# Binding a Cupin at Its Loop and Strand Edge

A tyrosine stands out on the surface of this cupin domain-containing protein from Pseudomonadota. It lies in a loop, followed by a proline and a second tyrosine, near the edge of a β-strand. A 94-residue minibinder is modelled against both features. All structures here, and all gains, losses and ties in binding, are computed rather than measured.

Target sequence: MPIHTLHFAPAACAPNHPRWPVILYLGAIPADEDAARAFETRFAAHGWQGGWRGEVYPYVHYHAHAHEVLGVARGRARLRLGAEAGRTVEVGPGDGILLPAGTAHQCLSATADFEVVAAYPPGQSPDLQTAPATEAQRRAIADLPAPPTDPLLGTGGAVAAHWAGHPPVSAGSGKLATLSRERLS

Starting binder: MPQGKFPQTFLYEQEFIVRRADGDRTAKMIARLYLATAPHGITWPRVGVIIPDYPDIAPTYYDLWGVKTEEEAKRKMPDAAARFSEDNGFILLN

This is the structural model for those sequences.
């Protein structure tokens, strides 16, 4: 399973996360499975809660008080992650998208059957933010702890590898630029 | 985050002619303009695109966030048709 990290600098309309990348899990659920149920089961098994099924809003939004995992259950979408400081990615069935708090996201286009499963770390509930972050919100984002488990990989997964001890975001990561360039060109 | 699919109301339909990039066969593409609604009364124009002769190609929605009038949304329908054509291996003829 390919795993990619996307680091985003702050944007004018949304803060993004100051230290932690978005994590993309390509093909986390095999094509021959019920991906919605599989994501729900795996997120719950790793302690992620508050799950729901739905779509991604077309406007730029972020959550200051929750990290969020999305599992693509059906269809395909083009998502803008990170607002003007970010990248457009194409996602499809079985893909996982882990958004650290503050990360701007919006759906640009999607197949009619597009559906995601979402979940959150224990005790976190997503607040809907559509305006530039206040100083208090930026502190809340920076101070929100990394979860003890990766929603897809469990203990010692990509969260342990990438959300602890990472330096503040710089634009143009090589991995990110290569993936995004292919999707954007 | 939204729960389930967004409700939408049909507004307008436009037809296009496409051809497979790797062949000579033409087909009709249908673009439909909708007003989509999210929780809290938020609305935006949305274009759905299909090619009925190719049912295995999933219909696709293009969200026209920031577009404020039906007239402007209609003027943007050819852009959605062009993107759908390119993404699915078709050439937009008109």
């Amino acid at each position: 399973m390919p795993i990619h990290t996307l680091h985003f600098a702050p944007a004018a309309c949304a803060p993004n996360h100051p230290r932690w990348p978005v994590i993309l899990y390509l093909g986390a659920i095999p094509a021959d499975e019920d991906a919605a149920r599989a994501f729900e089961t795996r997120f719950a098994a790793h302690g992620w809660q508050g799950g729901w099924r739905g779509e991604v809003y077309p406007y730029v939004h972020y959550h200051a008080h929750a990290h969020e995992v999305l599992g693509v259950a059906r269809g395909r979408a083009r998502l803008r992650l990170g607002a003007e400081a970010g990248r457009t990615v194409e996602v499809g069935p079985g893909d996982g998208i882990l958004l650290p708090a503050g990360t701007a996201h919006q759906c640009l286009s999607a197949t009619a059957d597009f559906e995601v499963v979402a979940a959150y770390p224990p005790g976190q509930s997503p607040d809907l933010q559509t305006a530039p972050a206040t100083e208090a919100q930026r502190r809340a984002i920076a101070d929100l702890p990394a979860p003890p488990t990766d929603p897809l990989l469990g203990t010692g997964g990509a969260v342990a590898a990438h959300w602890a001890g990472h330096p503040p975001v710089s634009a143009g990561s090589g991995k990110l630029a290569t993936l995004s360039r292919e999707r954007l060109s | 985050m939204p729960q389930g699919k967004f409700p939408q109301t049909f507004l307008y339909e436009q037809e296009f002619i496409v051809r497979r990039a790797d062949g000579d066969r033409t087909a009709k593409m249908i673009a439909r303009l909708y007003l989509a609604t999210a929780p809290h009364g938020i609305t935006w124009p949305r274009v759905g695109v299909i090619i009925p002769d190719y049912p295995d190609i999933a219909p696709t929605y293009y969200d026209l966030w920031g577009v404020k009038t039906e007239e402007e949304a209609k003027r943007k329908m050819p852009d959605a048709a062009a993107r759908f054509s390119e993404d699915n291996g078709f050439i937009l003829l008109n």

Initially, binder Phe6, Ala38, Pro39, Ile42, Trp44 and Trp65 gather around the target's Tyr57, Pro58 and Tyr59. Binder residues 59 to 63 pair, backbone to backbone, with the target stretch from Leu108 to Ala112. Mutations are always in the binder, and each variant is made from the template, the best design so far.

## Gln8→Arg + Thr26→Ile

The Gln8→Arg + Thr26→Ile variant shows essentially unchanged predicted binding. Neither position, in the first and second strands respectively, keeps steady contact with the target before or after. Elsewhere, binder Lys5 gains a hydrogen bond to the backbone of target Phe114, while binder Pro39 leaves target Tyr57. The template stays.

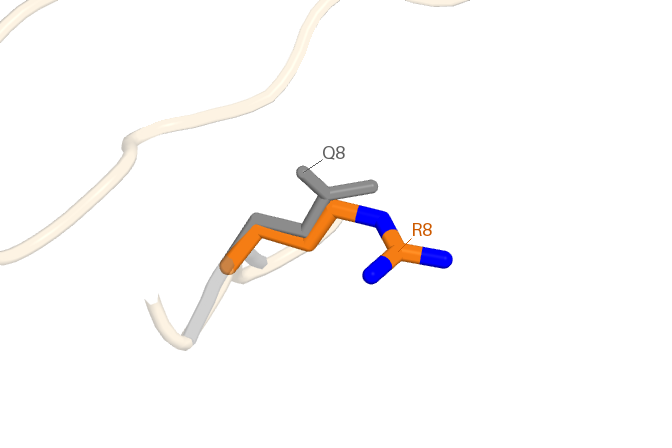
Gln8→Arg, with the old side chain gray and the new one orange; target residues, blue in the close-ups, are too distant to appear here. In every panel, a dashed line is a polar contact in that particular model; a bond that most other predictions lack is treated as absent in the text.

## Arg46→Met + Asp63→Arg

If we introduce Arg46→Met + Asp63→Arg, we see far looser predicted binding. The variant has no reliable docking arrangement and is dropped. In the template, Arg46 in the third strand forms a salt bridge with target Glu55. Asp63 in the fourth rests against target Pro58 and pairs with the backbone of target Leu108. Methionine cannot make the salt bridge, and arginine may be too long for position 63; either could be responsible.

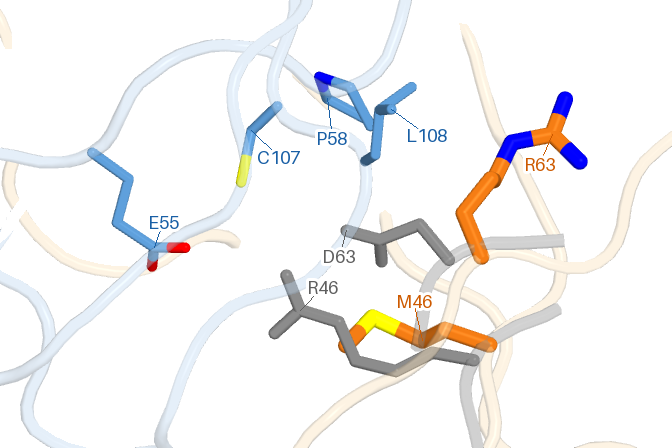
Arg46→Met and Asp63→Arg with target Glu55, Pro58, Cys107 and Leu108.

## Ala38→Leu + Ala58→Asp

Ala38→Leu + Ala58→Asp on the binder sends predicted binding sharply down from the template. Leucine, in the second strand, keeps alanine's contact with target Tyr57 and also reaches target Tyr59, but binder Pro39 loses its hold on Tyr57. Loop residue 58 touches target Thr111 in either form. Awkward bulk or a poorly accommodated charge might explain the loss, though the contacts do not settle it. The variant is discarded.

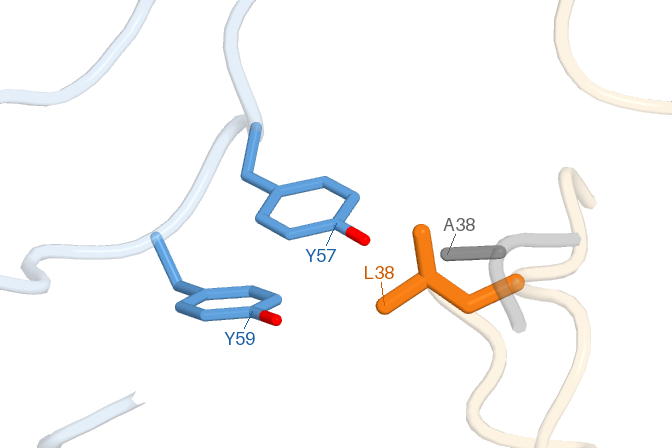
Ala38→Leu with target Tyr57 and Tyr59.

## Lys5→Arg + Trp65→Glu

Here Lys5→Arg + Trp65→Glu is examined, and predicted binding is largely unaffected. Both are loop positions. Lysine donates a hydrogen bond to the backbone of target Ala112, whereas arginine only grazes that residue and target Glu55. Glutamate lies against target Tyr59 as tryptophan did, suggesting that this contact does not demand an aromatic ring. The template is retained.

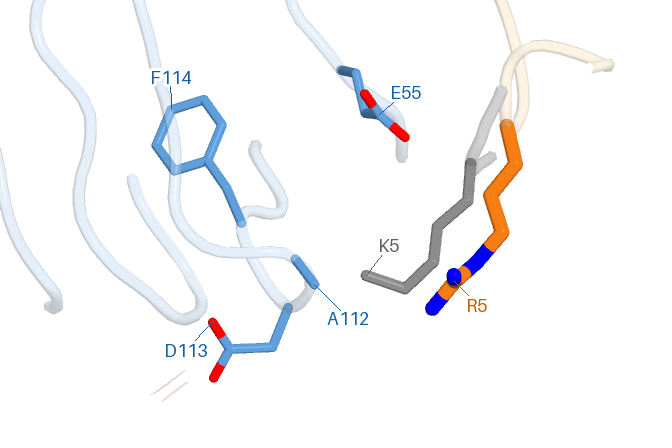
Lys5→Arg with target Glu55, Ala112, Asp113 and Phe114.

## Phe6→His + Pro39→Asn

Applied to the template, Phe6→His + Pro39→Asn disfavors predicted binding. Histidine keeps the backbone hydrogen bond to target Glu55 and the packing against Glu55 and Tyr57, but loses target Pro58. Asparagine scarcely reaches Tyr57, and binder Ile42 parts from target Tyr59. Both loop mutations put polar groups where nonpolar rings covered the target, which plausibly loosens the fit. Neither is kept.

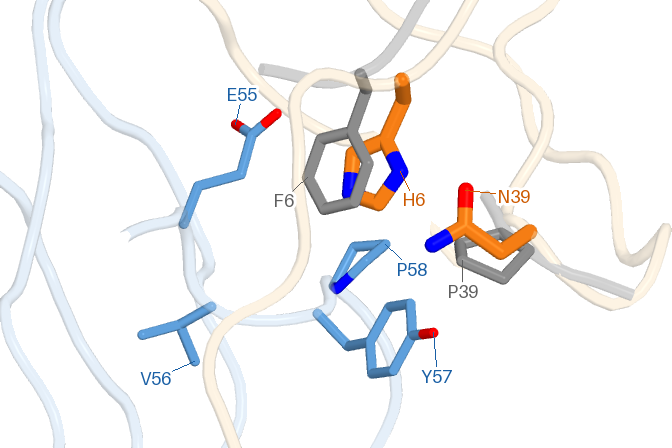
Phe6→His and Pro39→Asn with target Glu55, Val56, Tyr57 and Pro58.

## Ala38→Leu + Tyr61→Gly

Probably, Ala38→Leu + Tyr61→Gly leaves the binder holding the target much less tightly in the model. Leucine again spans the target's tyrosines, while binder Pro39 and Ile42 lose their contacts with them. Glycine preserves the backbone bond to target Ala110 but gives up packing against target Ala112, and its flexibility may weaken the fourth strand. Leu38 is now suspect, although it has never been tested alone. The template stands.

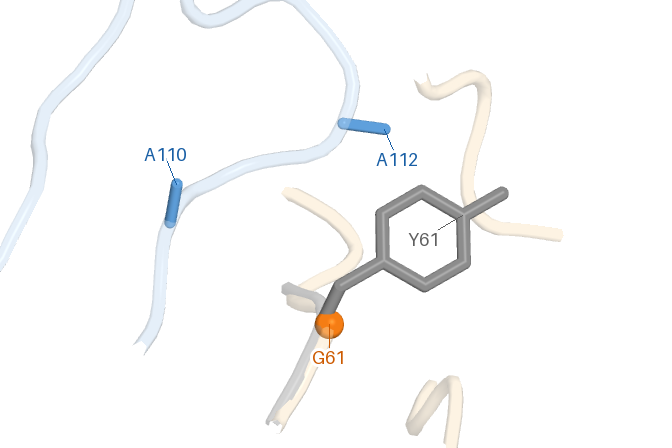
Tyr61→Gly with target Ala110 and Ala112.

## Tyr54→Phe + Gly89→Arg

The Tyr54→Phe + Gly89→Arg variant shows better predicted binding and becomes the template. Neither loop position has a lasting contact with the target in either design, so the contacts offer no explanation. An effect on the binder's own fold or overall charge is possible.

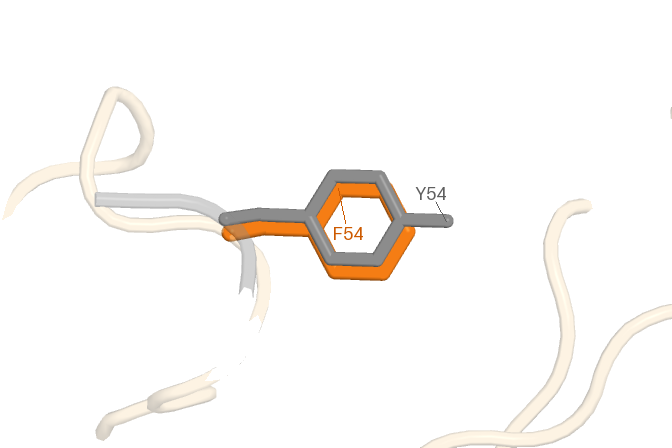
Tyr54→Phe, with no target residue near enough to draw.

## Ala38→Lys + Arg46→Glu

If we introduce Ala38→Lys + Arg46→Glu, predicted binding becomes much looser. The binder shifts on the target, and its N-terminus loses contacts. Lysine abandons target Tyr57 and merely brushes target Pro58. Glu46 finds no steady partner, and may be repelled by target Glu55, with which arginine paired. Both mutations are set aside.

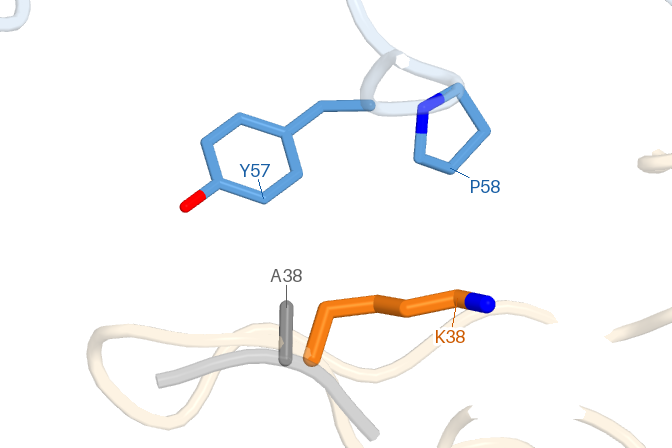
Ala38→Lys with target Tyr57 and Pro58.

## Trp44→Leu + Arg46→Ser

Trp44→Leu + Arg46→Ser on the binder takes predicted binding far below the template's. No dependable pose emerges. These third-strand mutations remove the broad ring lying against target Pro58 and the charge facing target Glu55, and the smaller replacements probably leave that loop poorly supported. Their separate costs are unknown, and the template stays.

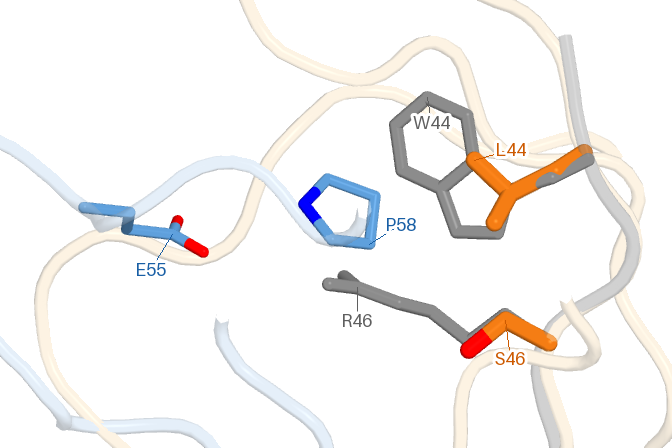
Trp44→Leu and Arg46→Ser, laid onto the earlier design's pose, with target Glu55 and Pro58.

## Met29→Leu + Ala38→Asp

Here Met29→Leu + Ala38→Asp is examined, and predicted binding is enhanced. Position 29, in the second strand, has no steady target contact either way. Aspartate keeps the packing against target Tyr57 and adds a hydrogen bond to target Tyr59. Binder Pro39 leaves Tyr57, but binder His40 now hydrogen-bonds to it and rests on target Leu128.

Tyrosine offers a hydroxyl as well as a ring, so a short hydrogen-bond acceptor may suit this spot better than leucine or lysine. Both mutations enter the template.

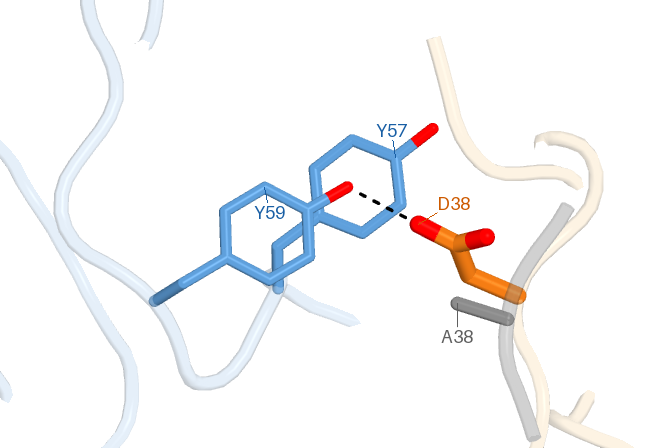
Ala38→Asp with target Tyr57 and Tyr59.

## Tyr61→Phe + Tyr62→Gly

Applied to the new template, Tyr61→Phe + Tyr62→Gly strongly disfavors predicted binding. Phenylalanine reproduces tyrosine's contacts with target Ala110 and Ala112. Glycine, however, hardly meets target Ser109, against which Tyr62 lay, and binder Thr60 loses target Ala110. Stripping a side chain from the pairing strand is the likelier cause, and the variant is rejected.

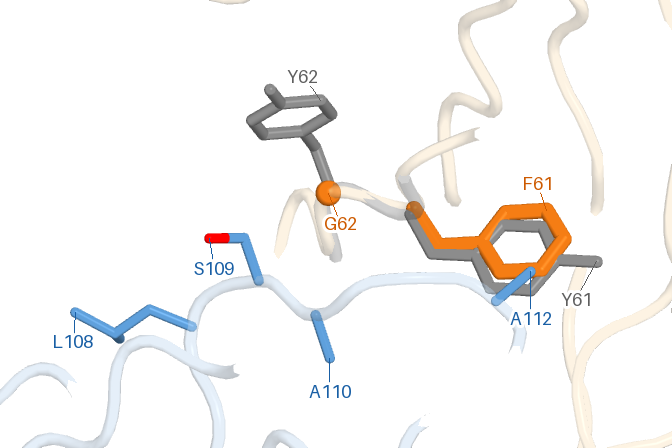
Tyr61→Phe and Tyr62→Gly with target Leu108, Ser109, Ala110 and Ala112.

## Phe6→His + Tyr62→Thr

Probably, Phe6→His + Tyr62→Thr leaves the modelled binder attached far less tightly. Histidine retains only target Tyr57, losing the packing against target Glu55 and Val56 and the backbone bond to Glu55. Threonine still touches target Ser109 and generally suits strands, but offers less surface than tyrosine. Either mutation may contribute, and neither is carried forward.

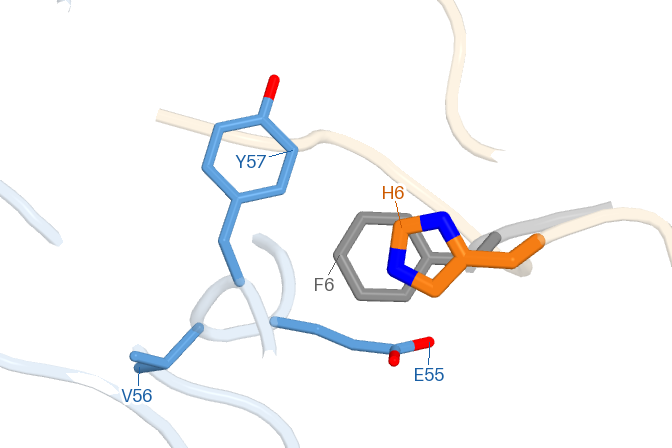
Phe6→His with target Glu55, Val56 and Tyr57.

## Pro59→Val + Arg83→Glu

The Pro59→Val + Arg83→Glu variant shows about the same predicted binding. Valine, just before the fourth strand, keeps the backbone bond to target Ala112 and adds packing there. In the binder's helix, glutamate replaces a like-charge encounter with target Arg78 by a salt bridge. These apparent gains may be offset as binder Thr60 leaves target Thr111 and binder Phe6 trades target Val56 for Pro58. The template is unchanged.

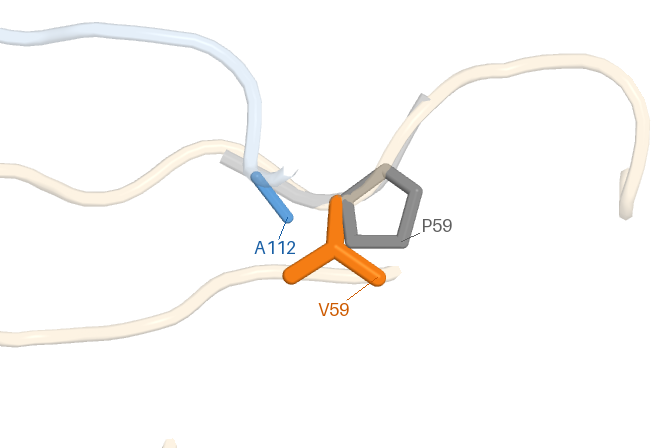
Pro59→Val with target Ala112.

## Asp38→Ala + Ala58→Pro

If we introduce Asp38→Ala + Ala58→Pro, the prediction is looser binding. Proline keeps the contact with target Thr111. Alanine still touches target Tyr57, but the hydrogen bond to target Tyr59 disappears, as do binder His40's contacts with target Tyr57 and Leu128. This supports the idea that Asp38 organizes a polar network, although proline could carry its own cost. The template keeps Asp38 and Ala58.

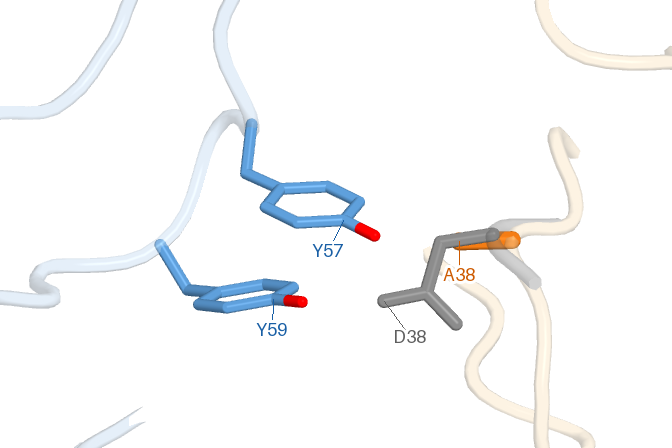
Asp38→Ala with target Tyr57 and Tyr59.

## Asp63→Asn + Arg83→Glu

Asp63→Asn + Arg83→Glu on the binder moves predicted binding up, and the variant becomes the template. Asparagine keeps the contacts with target Pro58 and Leu108 and adds a hydrogen bond to the backbone of target Cys107. Its amide can donate such a bond, which a charged aspartate cannot. Glu83 again pairs with target Arg78.

Because Glu83 brought no net gain alongside Val59, Asn63 looks important, though it is not isolated. The improvement comes despite the loss of binder Arg46's salt bridge to target Glu55 and binder Lys5's bond to target Ala112.

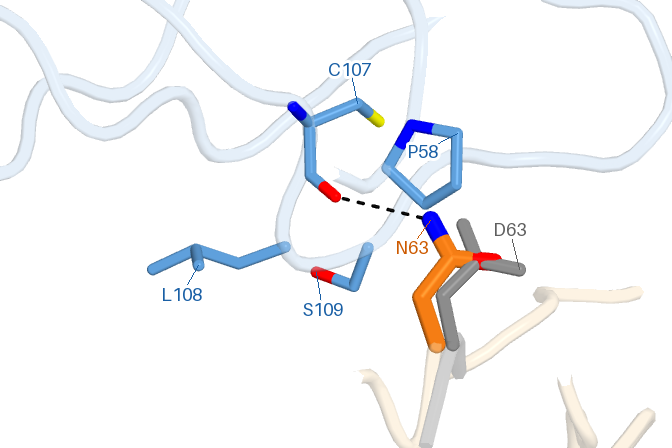
Asp63→Asn with target Pro58, Cys107, Leu108 and Ser109.

## Lys5→Arg + Phe90→Tyr

Here Lys5→Arg + Phe90→Tyr is examined, with little effect on predicted binding. Where lysine simply lies against target Glu55, arginine adds packing on target Gly54, a backbone hydrogen bond to Glu55 and a salt bridge to target Glu115. Binder Phe6 loses its own bond to Glu55, perhaps cancelling the benefit. Position 90, in the fifth strand, stays off the interface. The template is retained.

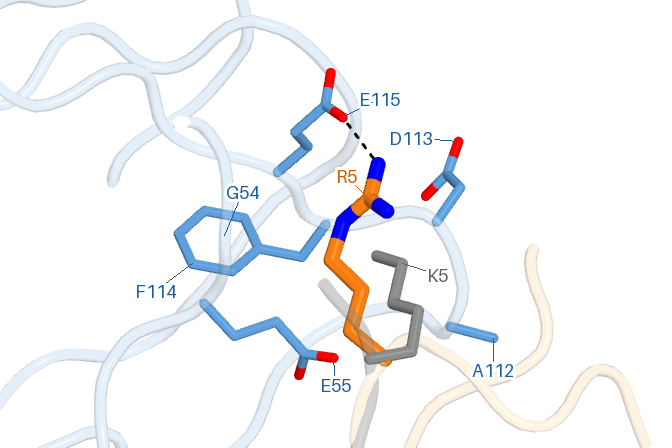
Lys5→Arg with nearby target residues, including Gly54, Glu55 and Glu115.

## Thr60→Val + Tyr61→Leu

Applied to the template, Thr60→Val + Tyr61→Leu is roughly neutral for predicted binding. Valine keeps target Thr111 but loses target Ala110, and binder Arg46 regains its salt bridge. Leucine preserves both the backbone bond to Ala110 and the packing against target Ala112, suggesting that nonpolar bulk suffices at this strand position. Neither mutation is adopted.

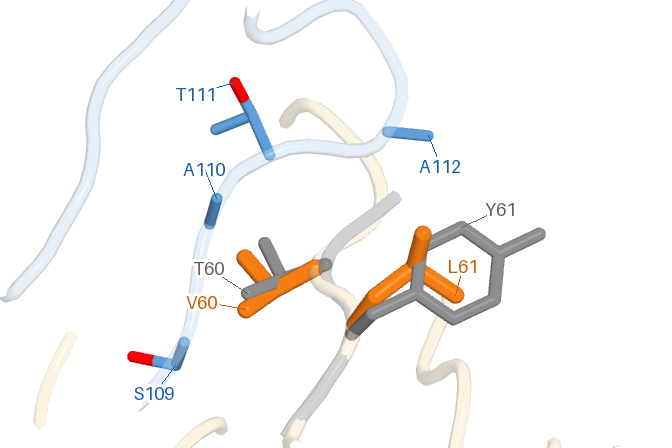
Thr60→Val and Tyr61→Leu with target Ser109, Ala110, Thr111 and Ala112.

## Gly4→Asp + Lys5→Arg

Probably, Gly4→Asp + Lys5→Arg leaves the modelled binder holding on about as tightly. Loop residue 4 only skims target Gly54 and Glu55 in either form. Arginine now makes a salt bridge with Glu55 and hydrogen-bonds to the backbones of target Asp113 and Phe114. Its partners differ from variant to variant, suggesting a mobile side chain whose bonds add little. The template stands.

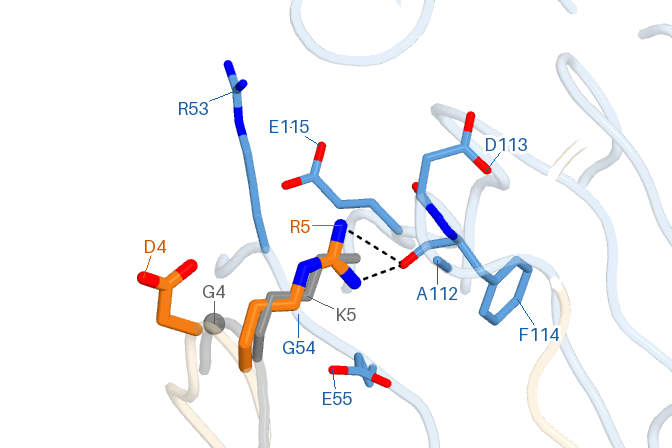
Gly4→Asp and Lys5→Arg with nearby target residues, including Gly54, Glu55, Asp113 and Phe114.

## What the Target Asks of a Binder

The best design carries Met29→Leu + Ala38→Asp + Tyr54→Phe + Asp63→Asn + Arg83→Glu + Gly89→Arg. It is predicted to bind far better than the starting design, with a confidently modelled interface.

Final binder: MPQGKFPQTFLYEQEFIVRRADGDRTAKLIARLYLATDPHGITWPRVGVIIPDFPDIAPTYYNLWGVKTEEEAKRKMPDAAAEFSEDNRFILLN

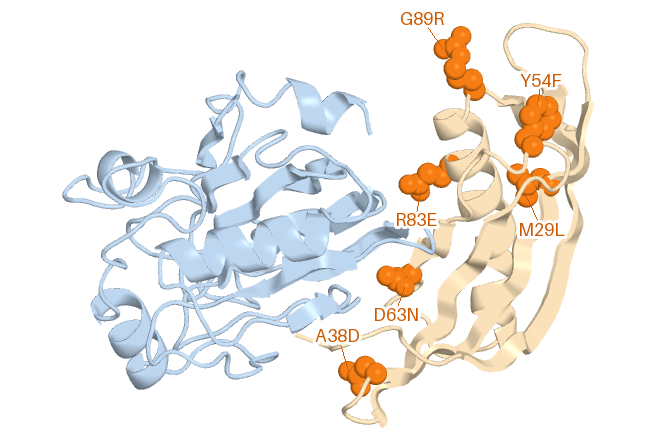
The final complex, with the target pale blue, the binder pale orange and side chains that differ from the start as orange spheres.

At the target's Tyr57–Pro58–Tyr59 loop, the predictions favor nonpolar cover from binder Phe6, Ile42 and Trp44, with Asp38 and His40 supplying hydrogen bonds to the tyrosines. Along the target's strand edge, they favor backbone pairing through binder residues 59, 61 and 63, a substantial nonpolar side chain at 61, tyrosine at 62 and a small amide at 63. Binder Glu83 and Asp87 complement target Arg78 in the final model.

The predictions argue against glycine in the pairing strand, histidine at 6, and leucine or lysine at 38. Arg46 is also best kept: its salt bridge appears dispensable, yet every variant replacing it fares far worse. Since all mutations come in pairs, these preferences remain inferences. Extra contacts, as arginine at 5 shows, do not by themselves improve predicted binding.